# Mutations in an antibody Fv against a winged helix-turn-helix domain-containing protein

The antibody Fv covered a surface of helices, loops and strands on its target, a winged helix-turn-helix domain-containing protein. This surface was rich in arginine and lysine, with acidic and hydrophobic side chains among them.

Target sequence: MKPEEYFGVNAGKVWKVLKDAGRPLTAREIARTAGLKITDVYGALGWLGREGKIEIVEEGKRRLYRLLE

Starting design: VH: EVQLVESGGGLVQPGGSLRLSCAASGFTIGDLSMNWVRQAPGKGLEWVGEIESKPLKYTTHYAESVKGRFTISRDDSKNSLYLQMNSLKTEDTAVYYCARLDNYGRYVTKEPVDVPPWGQGTTVTVSS VL: DIVMTQTPLSLSVTPGQPASISCKSSQSLTDPYDNVYLNWVLQKPGQSPQRLIYEASDRESGVPDRFSGSGSGTDFTLKISRVEAEDVGVYYCMQDLTRYTFGQGTKLEIK

All complexes were modelled, and the binding outcomes were predicted from them rather than measured. Each round tested one mutation against the parent, the best design up to that point. Binder residues are labelled heavy or light and numbered sequentially along each chain.

Round 1. Our model suggested that leucine in place of heavy Glu52, in CDR-H2, enhanced recognition of the target. The glutamate had formed a salt bridge with target Arg32, whereas leucine packed against that arginine, which also gained hydrogen bonds from heavy Ser33 and, at its backbone, heavy His61. A nonpolar surface beside the long arginine side chain may have complemented these polar contacts. The mutation was carried forward.

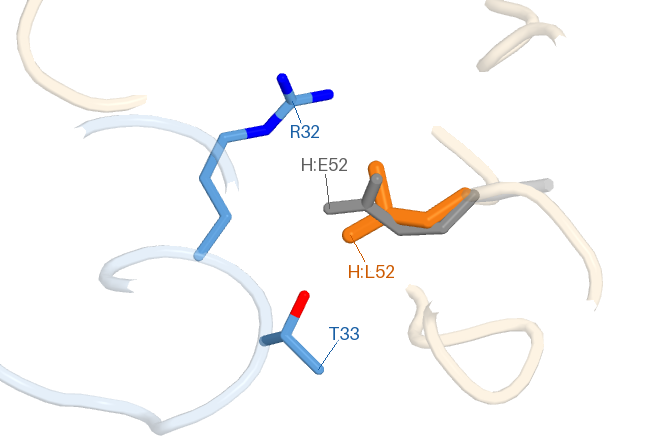
Leucine (orange) in place of heavy Glu52 (gray), with target Arg32 and Thr33 (blue). These views use one predicted model apiece and draw its polar contacts as dashes; the text follows the consensus of the predictions, so the two can differ.

Round 2. Owing to asparagine in place of heavy Leu56, in CDR-H2, the predicted complex weakened sharply. Leucine had rested against target Leu25 and Glu29, a contact probably ill suited to a polar amide. The variant could not be positioned reliably, so its contacts were unknown. The parent was retained.

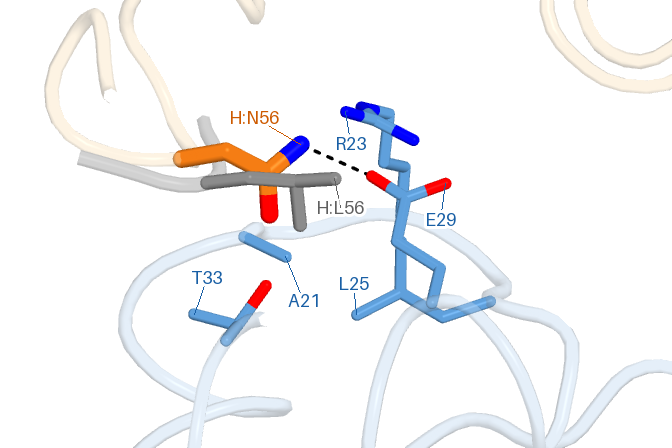
Asparagine in place of heavy Leu56, with target Leu25, Glu29 and Thr33.

Round 3. Swapping in serine in place of heavy Leu52 left the Fv a weaker predicted binder. Serine held no consistent contact where leucine had lain against target Arg32, and heavy Tyr104 lost its hydrogen bond to target Arg23 and its packing against target Glu29. Serine was probably too short to support the arginine, and leucine stayed.

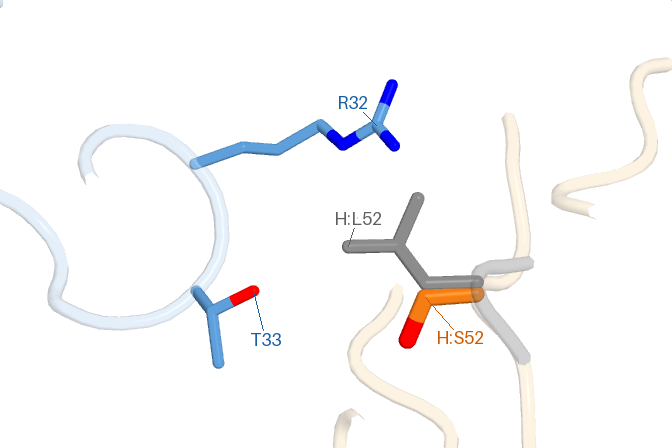
Serine in place of heavy Leu52, with target Arg32 and Thr33.

Round 4. What leucine in place of light Tyr37 did was greatly reduce predicted binding. This CDR-L1 tyrosine had packed against target Arg28, and aromatic rings make good partners for arginine's flat, charged group. Losing the ring was a plausible cause, though the variant gave no dependable structure to check this against. It was dropped.

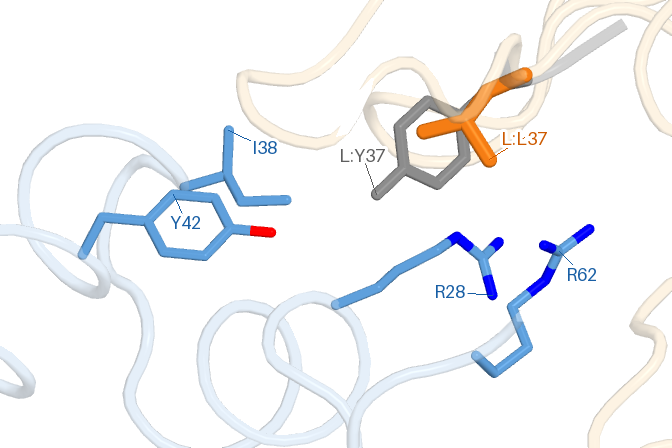
Leucine in place of light Tyr37, with target Arg28, Ile38, Tyr42 and Arg62.

Round 5. With asparagine in place of light Asp31, in CDR-L1, computed binding was far worse. Aspartate had both hydrogen-bonded to and packed against target Tyr42. Asparagine only grazed it, and light Asn35 lost its own hydrogen bond to that tyrosine. Since the two side chains are similar in size, the carboxylate's greater strength as an acceptor probably mattered. The parent was kept.

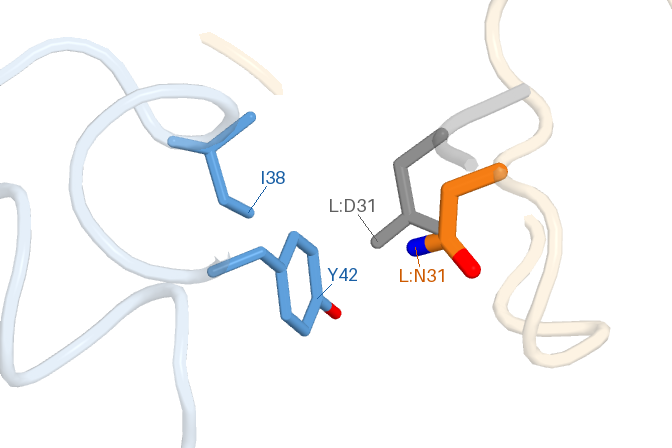
Asparagine in place of light Asp31, with target Ile38 and Tyr42.

Round 6. The variant with aspartate in place of heavy Tyr104, in CDR-H3, showed far better predicted binding. Tyrosine had hydrogen-bonded to target Arg23 and lain against it and target Glu29. Aspartate instead hydrogen-bonded to target Thr26, packed among target Thr26, Arg28 and Glu29, and formed salt bridges with target Arg28, Arg32 and Arg62. A compact negative charge appeared to suit this arginine cluster. The variant became the parent.

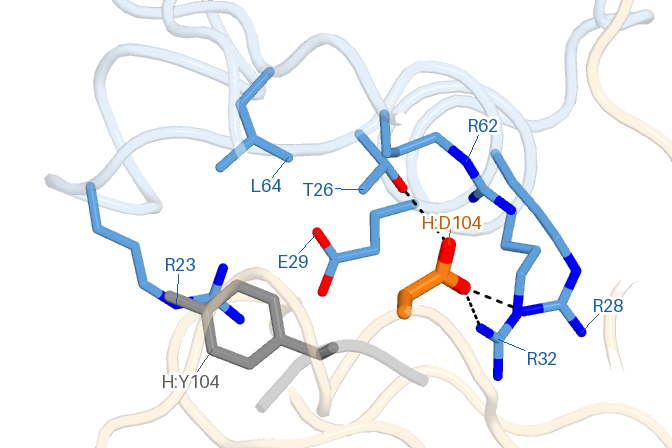
Aspartate in place of heavy Tyr104, with target Arg23, Thr26, Arg28, Glu29, Arg32 and Arg62.

Round 7. Our model suggested that leucine in place of heavy Lys57, in CDR-H2, had little effect on recognition of the target. Lysine had made a salt bridge with target Asp20, which leucine scarcely reached. That ion pair apparently contributed little overall, as can happen when water competes for the charges. The mutation was not kept.

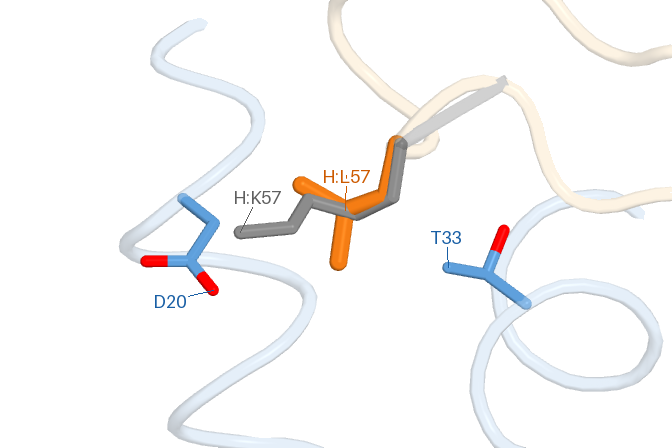
Leucine in place of heavy Lys57, with target Asp20 and Thr33.

Round 8. Owing to leucine in place of heavy Asp104, the modelled complex became much weaker. The hydrogen bond to target Thr26 and the salt bridges to the arginines disappeared, leaving only packing against target Glu29. Leucine has roughly the shape of aspartate, so the gain in round 6 probably came from the carboxylate rather than simply from removing a bulky ring. Aspartate stayed.

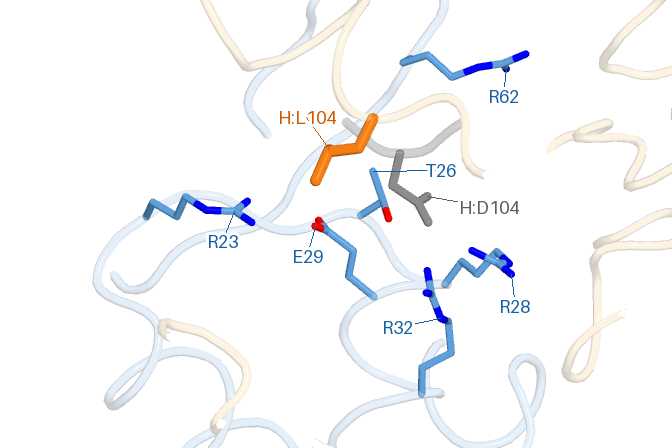
Leucine in place of heavy Asp104, with target Thr26, Arg28, Glu29, Arg32 and Arg62.

Round 9. Putting histidine in place of light Pro32, in CDR-L1, left the Fv about as good a predicted binder. Proline had sat against target Tyr42, while histidine made no lasting contact with the target. This particular packing seemed dispensable, and the parent was unchanged.

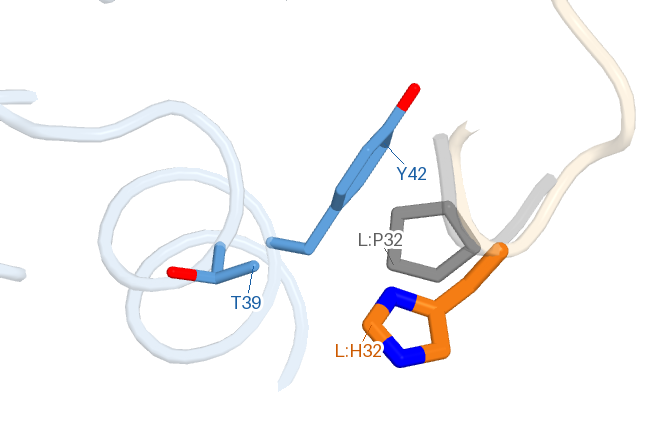
Histidine in place of light Pro32, with target Thr39 and Tyr42.

Round 10. What tryptophan in place of light Glu55 did, basically, was leave predicted binding as it was. The CDR-L2 glutamate had formed salt bridges with target Lys61 and Arg62, and tryptophan packed against the arginine instead. Contact with the broad ring may have offset the lost charge pairing. The mutation was not adopted.

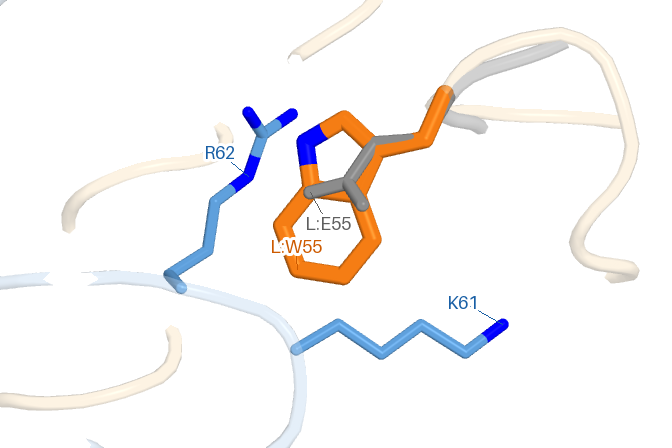
Tryptophan in place of light Glu55, with target Lys61 and Arg62.

Round 11. With aspartate in place of heavy Tyr107, in CDR-H3, computed binding was worse. The ring had lain against target Glu59 and Arg62, but aspartate hardly met either. Heavy Asp104 also lost its hydrogen bond to target Thr26 and its salt bridge to target Arg62, suggesting that the ring helped to seat the loop. Tyrosine stayed.

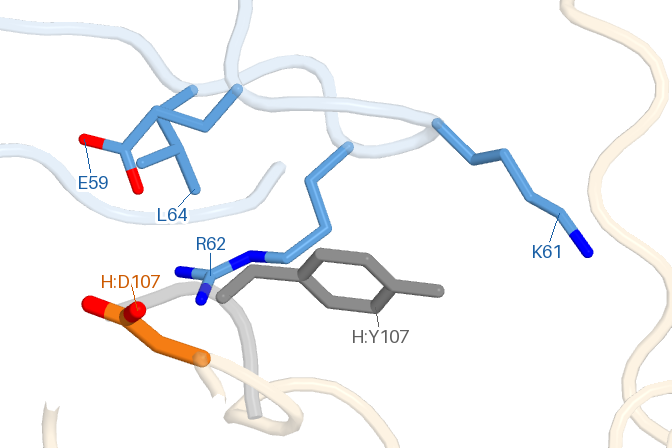
Aspartate in place of heavy Tyr107, with target Glu59, Lys61, Arg62 and Leu64.

Round 12. The variant with glycine in place of heavy Leu56 showed poorer predicted binding. Packing against target Leu25 and Glu29 gave way to a faint contact with target Thr33, and new packing by heavy Pro55 and Lys57 did not make up the difference. Together with round 2, this pointed to a need for nonpolar bulk here. The parent was retained.

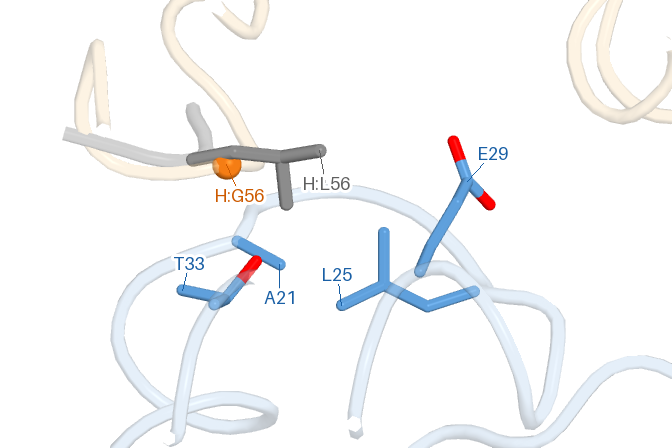
Glycine in place of heavy Leu56, with target Ala21, Leu25, Glu29 and Thr33.

Round 13. Swapping in aspartate in place of light Arg99, in CDR-L3, made the Fv a stronger predicted binder. The arginine had only brushed target Arg28. Aspartate formed a salt bridge with target Arg32, and light Thr98 gained a backbone hydrogen bond to target Arg28. Reversing the charge beside these arginines probably helped, even though heavy Asp102 lost its salt bridges to both and heavy Ser33 lost its hydrogen bond to target Arg32. The mutation was carried forward.

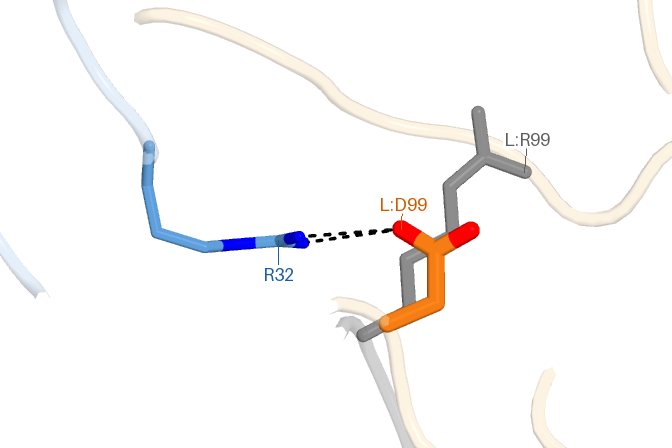
Aspartate in place of light Arg99, with target Arg32.

Round 14. What phenylalanine in place of light Asp96 did was leave modelled binding about the same. Both residues made a backbone hydrogen bond from CDR-L3 to target Arg28, which may explain the tolerance for such different side chains. The ring added packing against that arginine and heavy Glu50 gained a salt bridge to it, while light Thr98 lost its hydrogen bond there. The parent was kept.

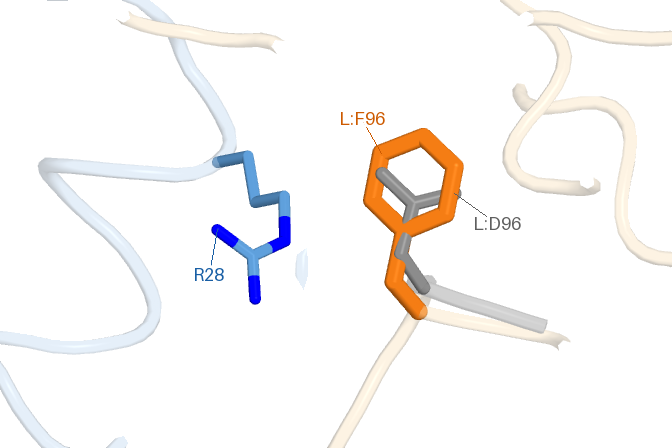
Phenylalanine in place of light Asp96, with target Arg28.

Round 15. With proline in place of light Tyr33, in CDR-L1, predicted binding was essentially unaffected. Tyrosine had contacted target Tyr42 and Arg63, and proline kept only the latter. Light Pro32 also lost its packing, while heavy Asp104 gained a salt bridge to target Arg62, so the changes may have balanced out. The mutation was not kept.

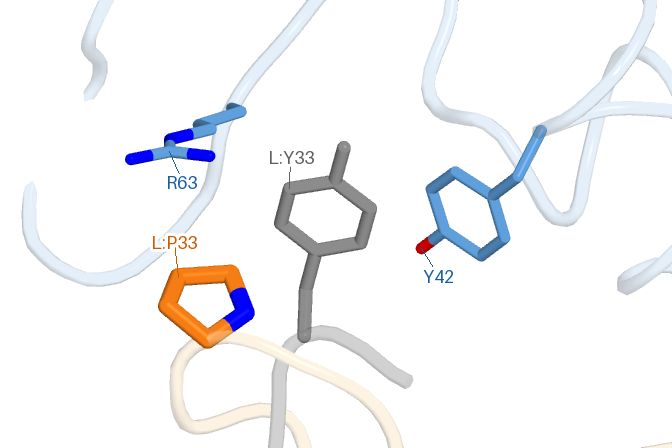
Proline in place of light Tyr33, with target Tyr42 and Arg63.

The best design overall came from round 13. It carried leucine in place of heavy Glu52, aspartate in place of heavy Tyr104 and aspartate in place of light Arg99. Its predicted binding was far better than that of the starting design, and its interface was modelled with confidence.

Final design: VH: EVQLVESGGGLVQPGGSLRLSCAASGFTIGDLSMNWVRQAPGKGLEWVGEILSKPLKYTTHYAESVKGRFTISRDDSKNSLYLQMNSLKTEDTAVYYCARLDNDGRYVTKEPVDVPPWGQGTTVTVSS VL: DIVMTQTPLSLSVTPGQPASISCKSSQSLTDPYDNVYLNWVLQKPGQSPQRLIYEASDRESGVPDRFSGSGSGTDFTLKISRVEAEDVGVYYCMQDLTDYTFGQGTKLEIK

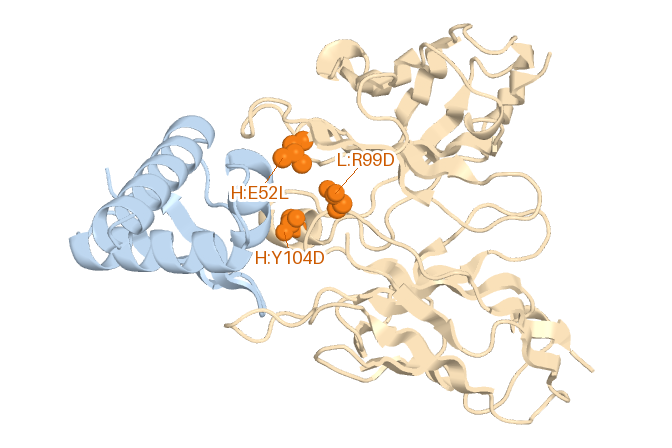
The whole final complex, with the target in pale blue, the binder in pale orange and the side chains that differ from the start as orange spheres.

The predictions favored a binder that met target Arg28 and Arg32 with both negative charge and packing. Aspartates at heavy 104 and light 99 supplied charge, while leucine at heavy 52 and tyrosine at light 37 supplied packing. Around that center, they favored leucine at heavy 56 against target Leu25 and Glu29, tyrosine at heavy 107 against target Glu59 and Arg62, and aspartate at light 31 to hydrogen-bond with target Tyr42. Heavy 57 and light 32, 33, 55 and 96 each tolerated the one replacement tried. The predictions argued against neutral residues at heavy 104 or light 31, a positive charge at light 99, and smaller side chains at the packing positions. They also argued against adding acids indiscriminately to this basic site, since at heavy 52 and 107 an uncharged side chain that packed well was predicted to do better.